The target was chorismate mutase from Pirellulales.

Target sequence: MDAKETLDREFLEIRSRILDVASAMDRIQRADGDVADDPRMQKLNEAIRIAMSSDGHRAEKVQLLFSREYDEHWKEQFSLPSAT

Starting binder sequence: SEEEEYRELFQYQASDLASLVKELREEQDEEEVSYAVSLVKNLLMIAKKVSVELAKEVIAMAESLAKVVKDPEAKEIAEDYAEAARKFVEENQ

Predicted structure:
Amino acid sequence: MDAKETLDREFLEIRSRILDVASAMDRIQRADGDVADDPRMQKLNEAIRIAMSSDGHRAEKVQLLFSREYDEHWKEQFSLPSAT
Amino acid sequence: SEEEEYRELFQYQASDLASLVKELREEQDEEEVSYAVSLVKNLLMIAKKVSVELAKEVIAMAESLAKVVKDPEAKEIAEDYAEAARKFVEENQ
Repeated sequence: MDAKETLDREFLEIRSRILDVASAMDRIQRADGDVADDPRMQKLNEAIRIAMSSDGHRAEKVQLLFSREYDEHWKEQFSLPSAT
Repeated sequence: SEEEEYRELFQYQASDLASLVKELREEQDEEEVSYAVSLVKNLLMIAKKVSVELAKEVIAMAESLAKVVKDPEAKEIAEDYAEAARKFVEENQ
């Protein structure tokens, strides 16, 4: 599947998600107070910058921005067998 | 490759969920419960694009979350994702 075919499949979903983000950001701005210095706002702004970039691995970078430190033993928490 | 990228994203999200489930055993914040449910949703979506073996792992993850979550609506949603994962495994084995 080429890039145009991939875009044909993803366009409406991406558009819907962007509208939701924009709408939420407008609600935050209209509320009383100023959250510009809140670390969560700074992370949200950085995630949006990553998503707009031309760099690969955007989803991975955004996930890592919000994730706890990677635990290589995470399968043990779920009683899953370790592969190899 | 696209599959390799999905597998990496799956591992990071699964690790994040594992840590989050530990935290939820101690204290449950509505925002963190909602995030945990969204991780299960995303993990299932990735597993369906990659393999039945990942979907089997999602069953265990969704069930673990459901057992921990106290909010009845969130618990039901987590259980629904576990059932959806089981159904996918049955249909694709």

All structures and outcomes below were computed from predictions of the binding interface, and none was measured.

## Candidate 1: D16N

D16N made the binder much less likely to bind, by the model, so the starting design remained the reference, the best design so far. In the binder's first helix, D16 had rested against target S67, hydrogen-bonded to the backbone of target R68 and formed a salt bridge with its side chain. The asparagine variant could not be placed reliably. Asparagine is similar in size but neutral, which suggested that the negative charge mattered here.

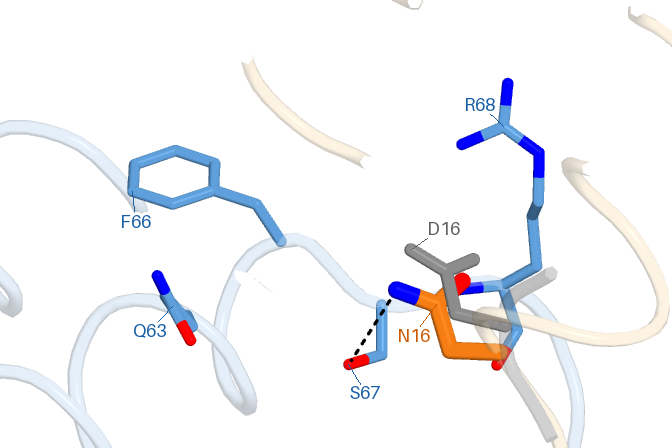
D16N near target Q63, F66, S67 and R68, with the old side chain in gray, the new one in orange and target residues in blue. Throughout, dashed lines are the polar contacts of just the one model drawn; some don't hold up in repeat predictions, and the text doesn't count them.

## Candidate 2: E57S

With E57S, in the third helix, the predicted likelihood of binding was about unchanged, and the reference stayed. Serine kept the glutamate's contact with target L80 but lost its salt bridge to target K75. That ion pair apparently contributed little.

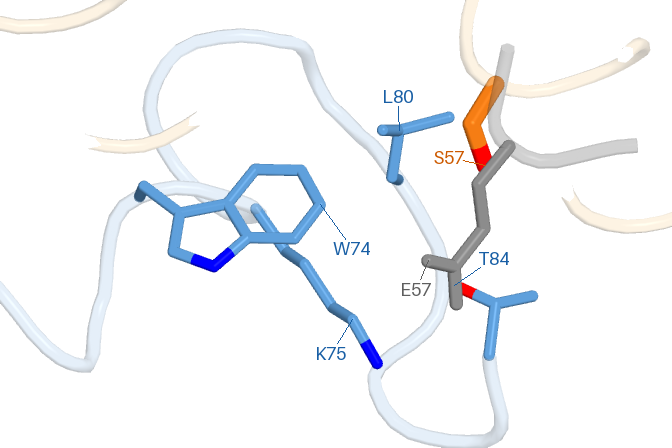
E57S with target W74, K75, L80 and T84.

## Candidate 3: E8R

The model rated E8R more likely to bind, and it became the reference. In the first helix, E8 had sat close to the like charge of target E60, whereas arginine formed a salt bridge with it. Turning repulsion into attraction was the probable benefit. Binder E5 also gained a hydrogen bond to target H57, and binder Y35 one to target Q63.

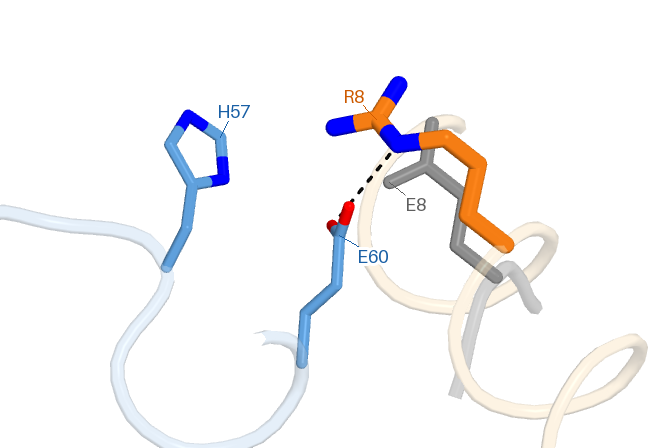
E8R beside target H57 and E60.

## Candidate 4: L39S

L39S left the binder less likely to bind in the prediction and was dropped. This second-helix leucine had only grazed target Q63. Serine made no persistent target contact, and binder Y35 lost its hydrogen bond to Q63. Such marginal changes explained little, although a small polar residue may have weakened packing between the binder's own helices.

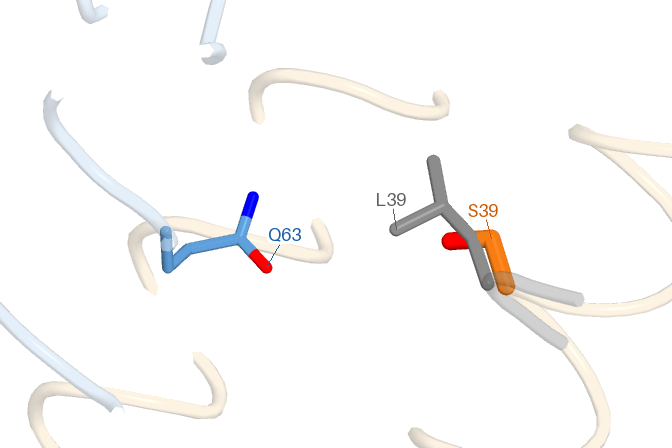
L39S near target Q63.

## Candidate 5: D16Q+L20E+S64V

For D16Q+L20E+S64V, binding was predicted to be far less likely, and the reference was retained. Binder D16 and L20 had both engaged target R68, while S64, in the third helix, had touched target F78. The model found no dependable arrangement for the new complex. Neutralizing position 16 again was a plausible cause, but the three substitutions could not be separated.

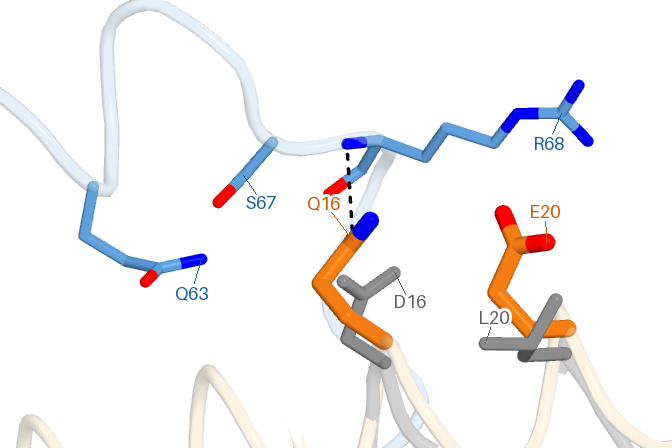
D16Q and L20E with target Q63, S67 and R68.

## Candidate 6: Y12L

Y12L was more likely to bind, by the model, and replaced the reference, carrying E8R with it. The first-helix tyrosine had lain against target E60, L64 and Y70. Leucine kept those partners and added Q63, although binder L9 lost contact with Q63 and binder E5 with target H57. The smaller aliphatic side chain may have fitted this partly hydrophobic patch more comfortably.

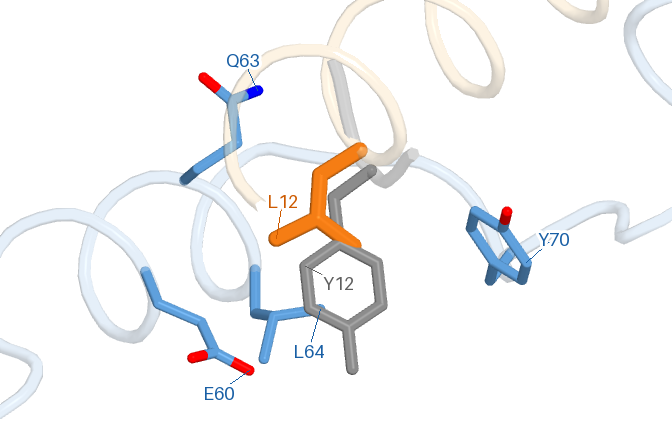
Y12L among target E60, Q63, L64 and Y70.

## Candidate 7: A14G

A14G, in the first helix, had little effect on the modelled chance of binding and was not adopted. Alanine had sat against target W74, whereas glycine only brushed W74 and F78. Binder Q11 gained contact and a hydrogen bond with W74, perhaps compensating for the missing methyl group.

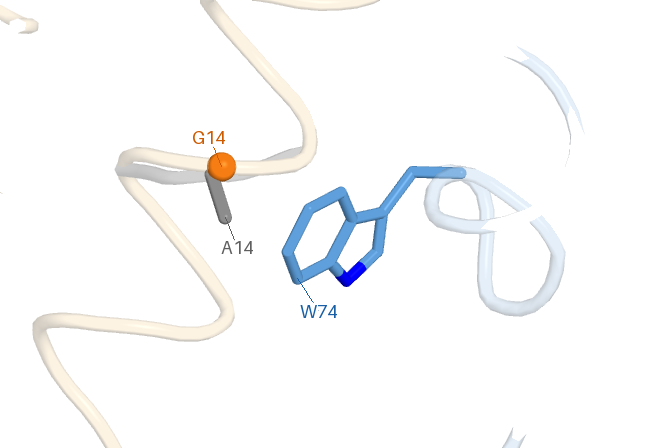
A14G next to target W74.

## Candidate 8: E57Y

By the model, E57Y was about as likely to bind as the reference, which was kept. Tyrosine lay against target K75 and L80, replacing the salt bridge to K75 with a packing contact. Together with E57S, this suggested a position indifferent to both charge and size.

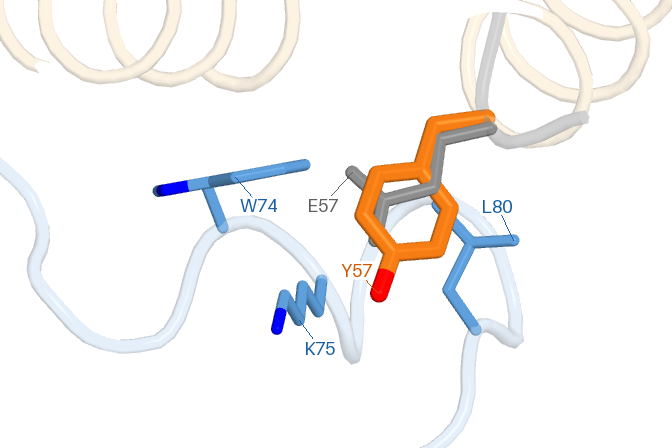
E57Y with target W74, K75 and L80.

## Candidate 9: L9F+L12I+A14S

The combination L9F+L12I+A14S, all in the first helix, was predicted to be less likely to bind and was set aside. Binder F9 still touched target A59 and E60, and S14 still touched target W74. I12, however, no longer reached target Y70, which binder Q11 now contacted, and binder Y35 lost its hydrogen bond to target Q63. Isoleucine branches closer to the backbone than leucine and may have fitted less well, but its effect was not isolated.

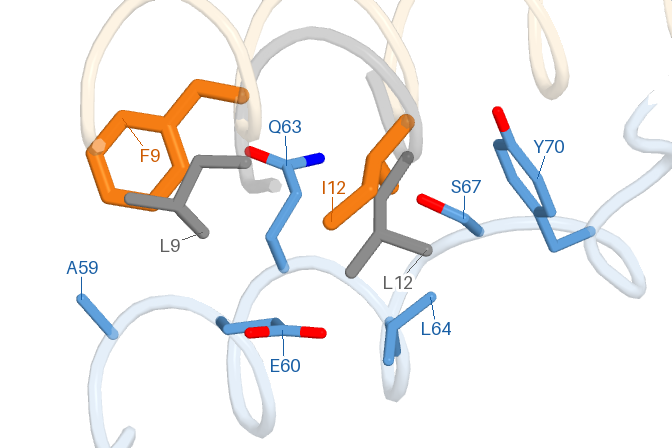
L12I and L9F with target A59, E60, Q63, L64, S67 and Y70.

## Candidate 10: Q11E

Q11E made binding neither more nor less likely in the model, so the reference stood. Both glutamine and glutamate only skimmed target Y70 and W74. The added charge on the first helix apparently had little to interact with.

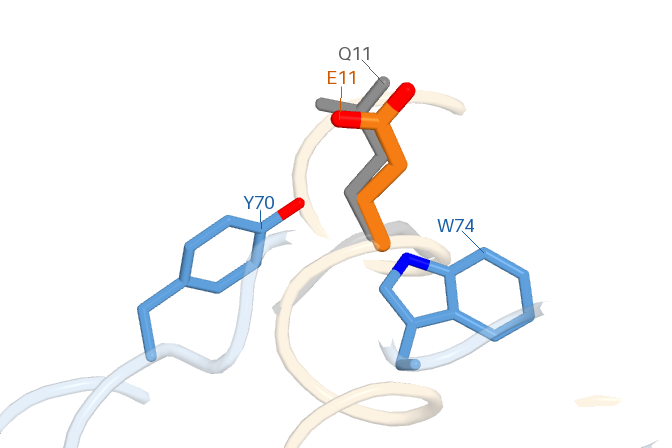
Q11E near target Y70 and W74.

## Candidate 11: Q13E+D16N+L20H

The model judged Q13E+D16N+L20H much less likely to bind, and it was discarded. Binder E13 kept the hydrogen bond to target Q63 but lost the accompanying packing. N16 retained its contacts with target S67 and the R68 backbone, without the salt bridge, while H20 added a hydrogen bond to R68. Binder Y35 shifted its hydrogen bond from Q63 to the backbone of target F66. D16N alone had been very costly, making it the leading suspect.

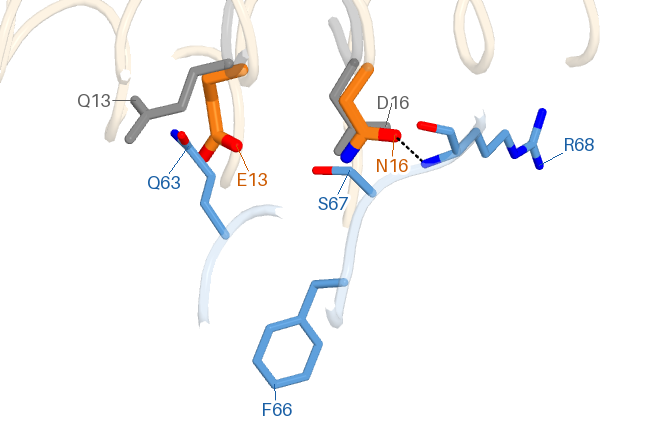
D16N and Q13E with target Q63, F66, S67 and R68.

## Candidate 12: R8H+Q11K+M61F

With R8H+Q11K+M61F, the binder was computed to be less likely to bind, and the reference was unchanged. Binder H8 offered target E60 a hydrogen bond in place of the salt bridge, and K11 stayed peripheral. In the third helix, F61 kept methionine's contacts with target W74 and F78 and added L80. Binder Y35 again lost its bond to target Q63. Giving up the positive charge at position 8 could account for the decline, though the other substitutions may have contributed.

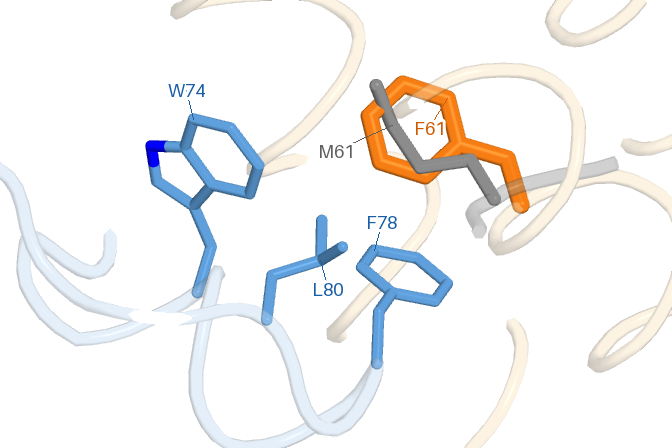
M61F with target W74, F78 and L80.

## Candidate 13: R8I+A14K+S64N

R8I+A14K+S64N was far less likely to bind, according to the model, and was not carried forward. The original residues had contacted target E60, W74 and F78, respectively, but the variant had no trustworthy placement. Isoleucine could not form a salt bridge with E60, and lysine may have been too long to sit beside W74. Neither explanation was tested separately.

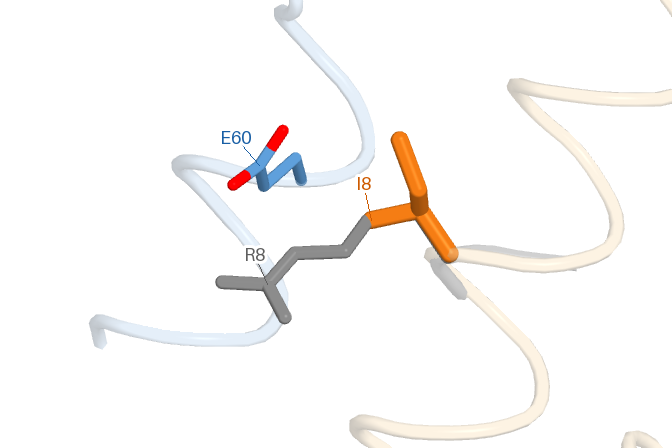
R8I near target E60, with the variant laid onto the earlier design's pose.

## Candidate 14: Q13I

The predicted chance of binding held about level with Q13I, and the reference remained. This first-helix isoleucine still touched target Q63 but could not hydrogen-bond to it. Binder L12 and Y35 also lost their interactions with Q63, while binder L9 regained contact with it and E5 with target H57. Hydrogen bonds to Q63 therefore appeared dispensable.

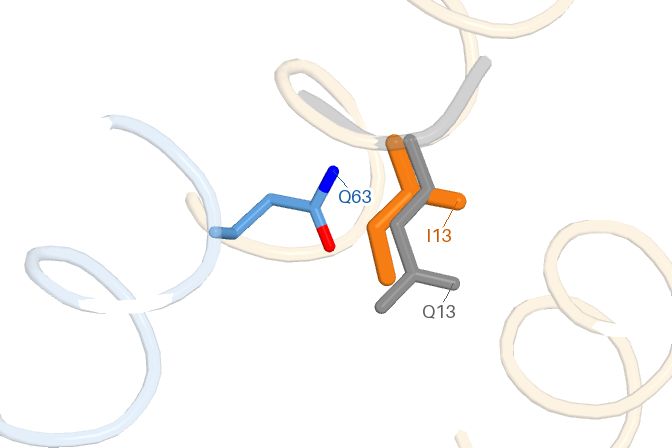
Q13I beside target Q63.

## Candidate 15: A14I

A14I made the binder much less likely to bind in the model and was rejected. Isoleucine still met target W74, but neighboring contacts were lost: binder L12 with target Y70, S15 with W74, and L17 with target F78. Binder Q11 gained a hydrogen bond to Y70 and L9 touched target Q63, evidently without compensating. Since glycine had been tolerated, the likely problem was bulk pushing the first helix away from the aromatic residues.

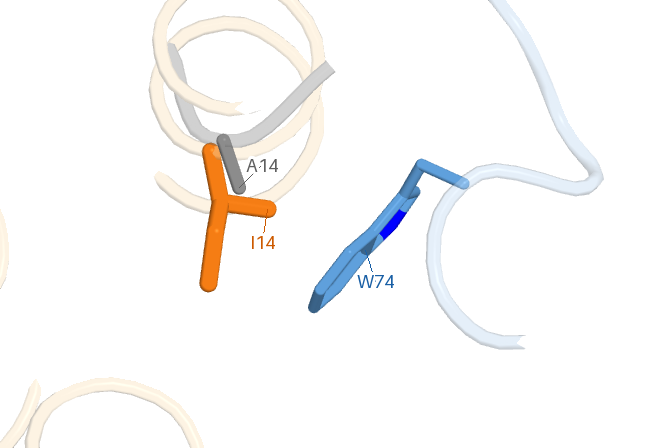
A14I against target W74.

## Candidate 16: Q11E+S19T+Y35E

By the model, Q11E+S19T+Y35E was more likely to bind, and it became the reference. Binder E11 remained peripheral, and T19 touched target R68 as serine had. In the second helix, E35 exchanged tyrosine's hydrogen bond to target Q63 for a salt bridge with R68. Binder D16 and E32 lost their own salt bridges to R68, while D16 gained a hydrogen bond to target S67. Binder L9 regained Q63, and L12 lost contact with target E60. Q11E alone had made little difference, so the gain probably involved S19T, Y35E or both.

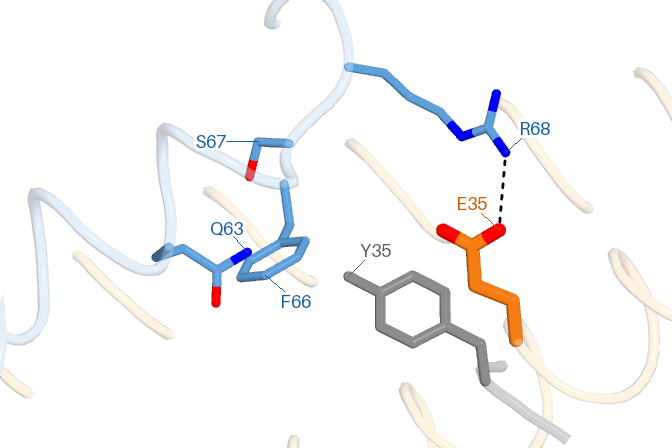
Y35E with target Q63, F66, S67 and R68.

## Final design

The best design overall carried E8R+Q11E+Y12L+S19T+Y35E. By the model, it was far more likely to bind than the starting design, and its interface was predicted with confidence.

Final binder sequence: SEEEEYRRLFELQASDLATLVKELREEQDEEEVSEAVSLVKNLLMIAKKVSVELAKEVIAMAESLAKVVKDPEAKEIAEDYAEAARKFVEENQ

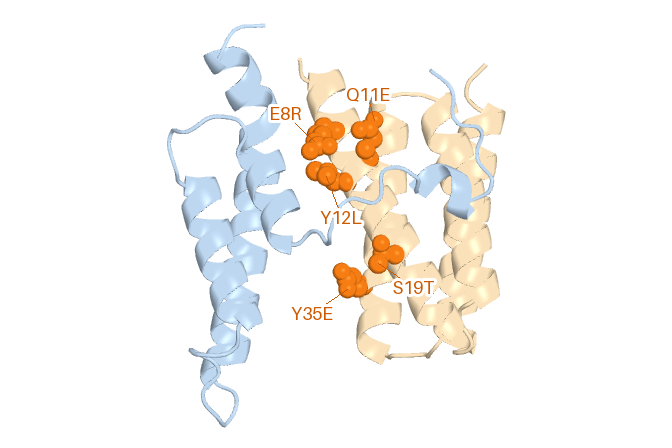
The whole final complex, with the target in pale blue, the binder in pale orange and side chains that differ from the start as orange spheres.

## What the predictions favor

The binder's first helix carried most of the modelled interface. The predictions favored a positive residue at binder position 8, facing target E60, and leucine over tyrosine at position 12, against target Q63, L64 and Y70. Beside target W74, position 14 needed a very small side chain, alanine or glycine. Binder S15, L17, A18, M61 and S64 completed the cover of the aromatic patch formed by target Y70, W74 and F78, although none was varied alone.

Around target S67 and R68, the predictions favored acidic partners. Every candidate that replaced binder D16 fared much worse, even though binder E35 supplied the salt bridge to R68 in the final design. Binder E31 also paired with target R40 there. Binder positions 11, 13 and 57 tolerated the single substitutions tried.

The changes to avoid, by these predictions, were a negative charge facing target E60, a neutral amide at binder position 16, bulk at position 14 and serine in place of binder L39.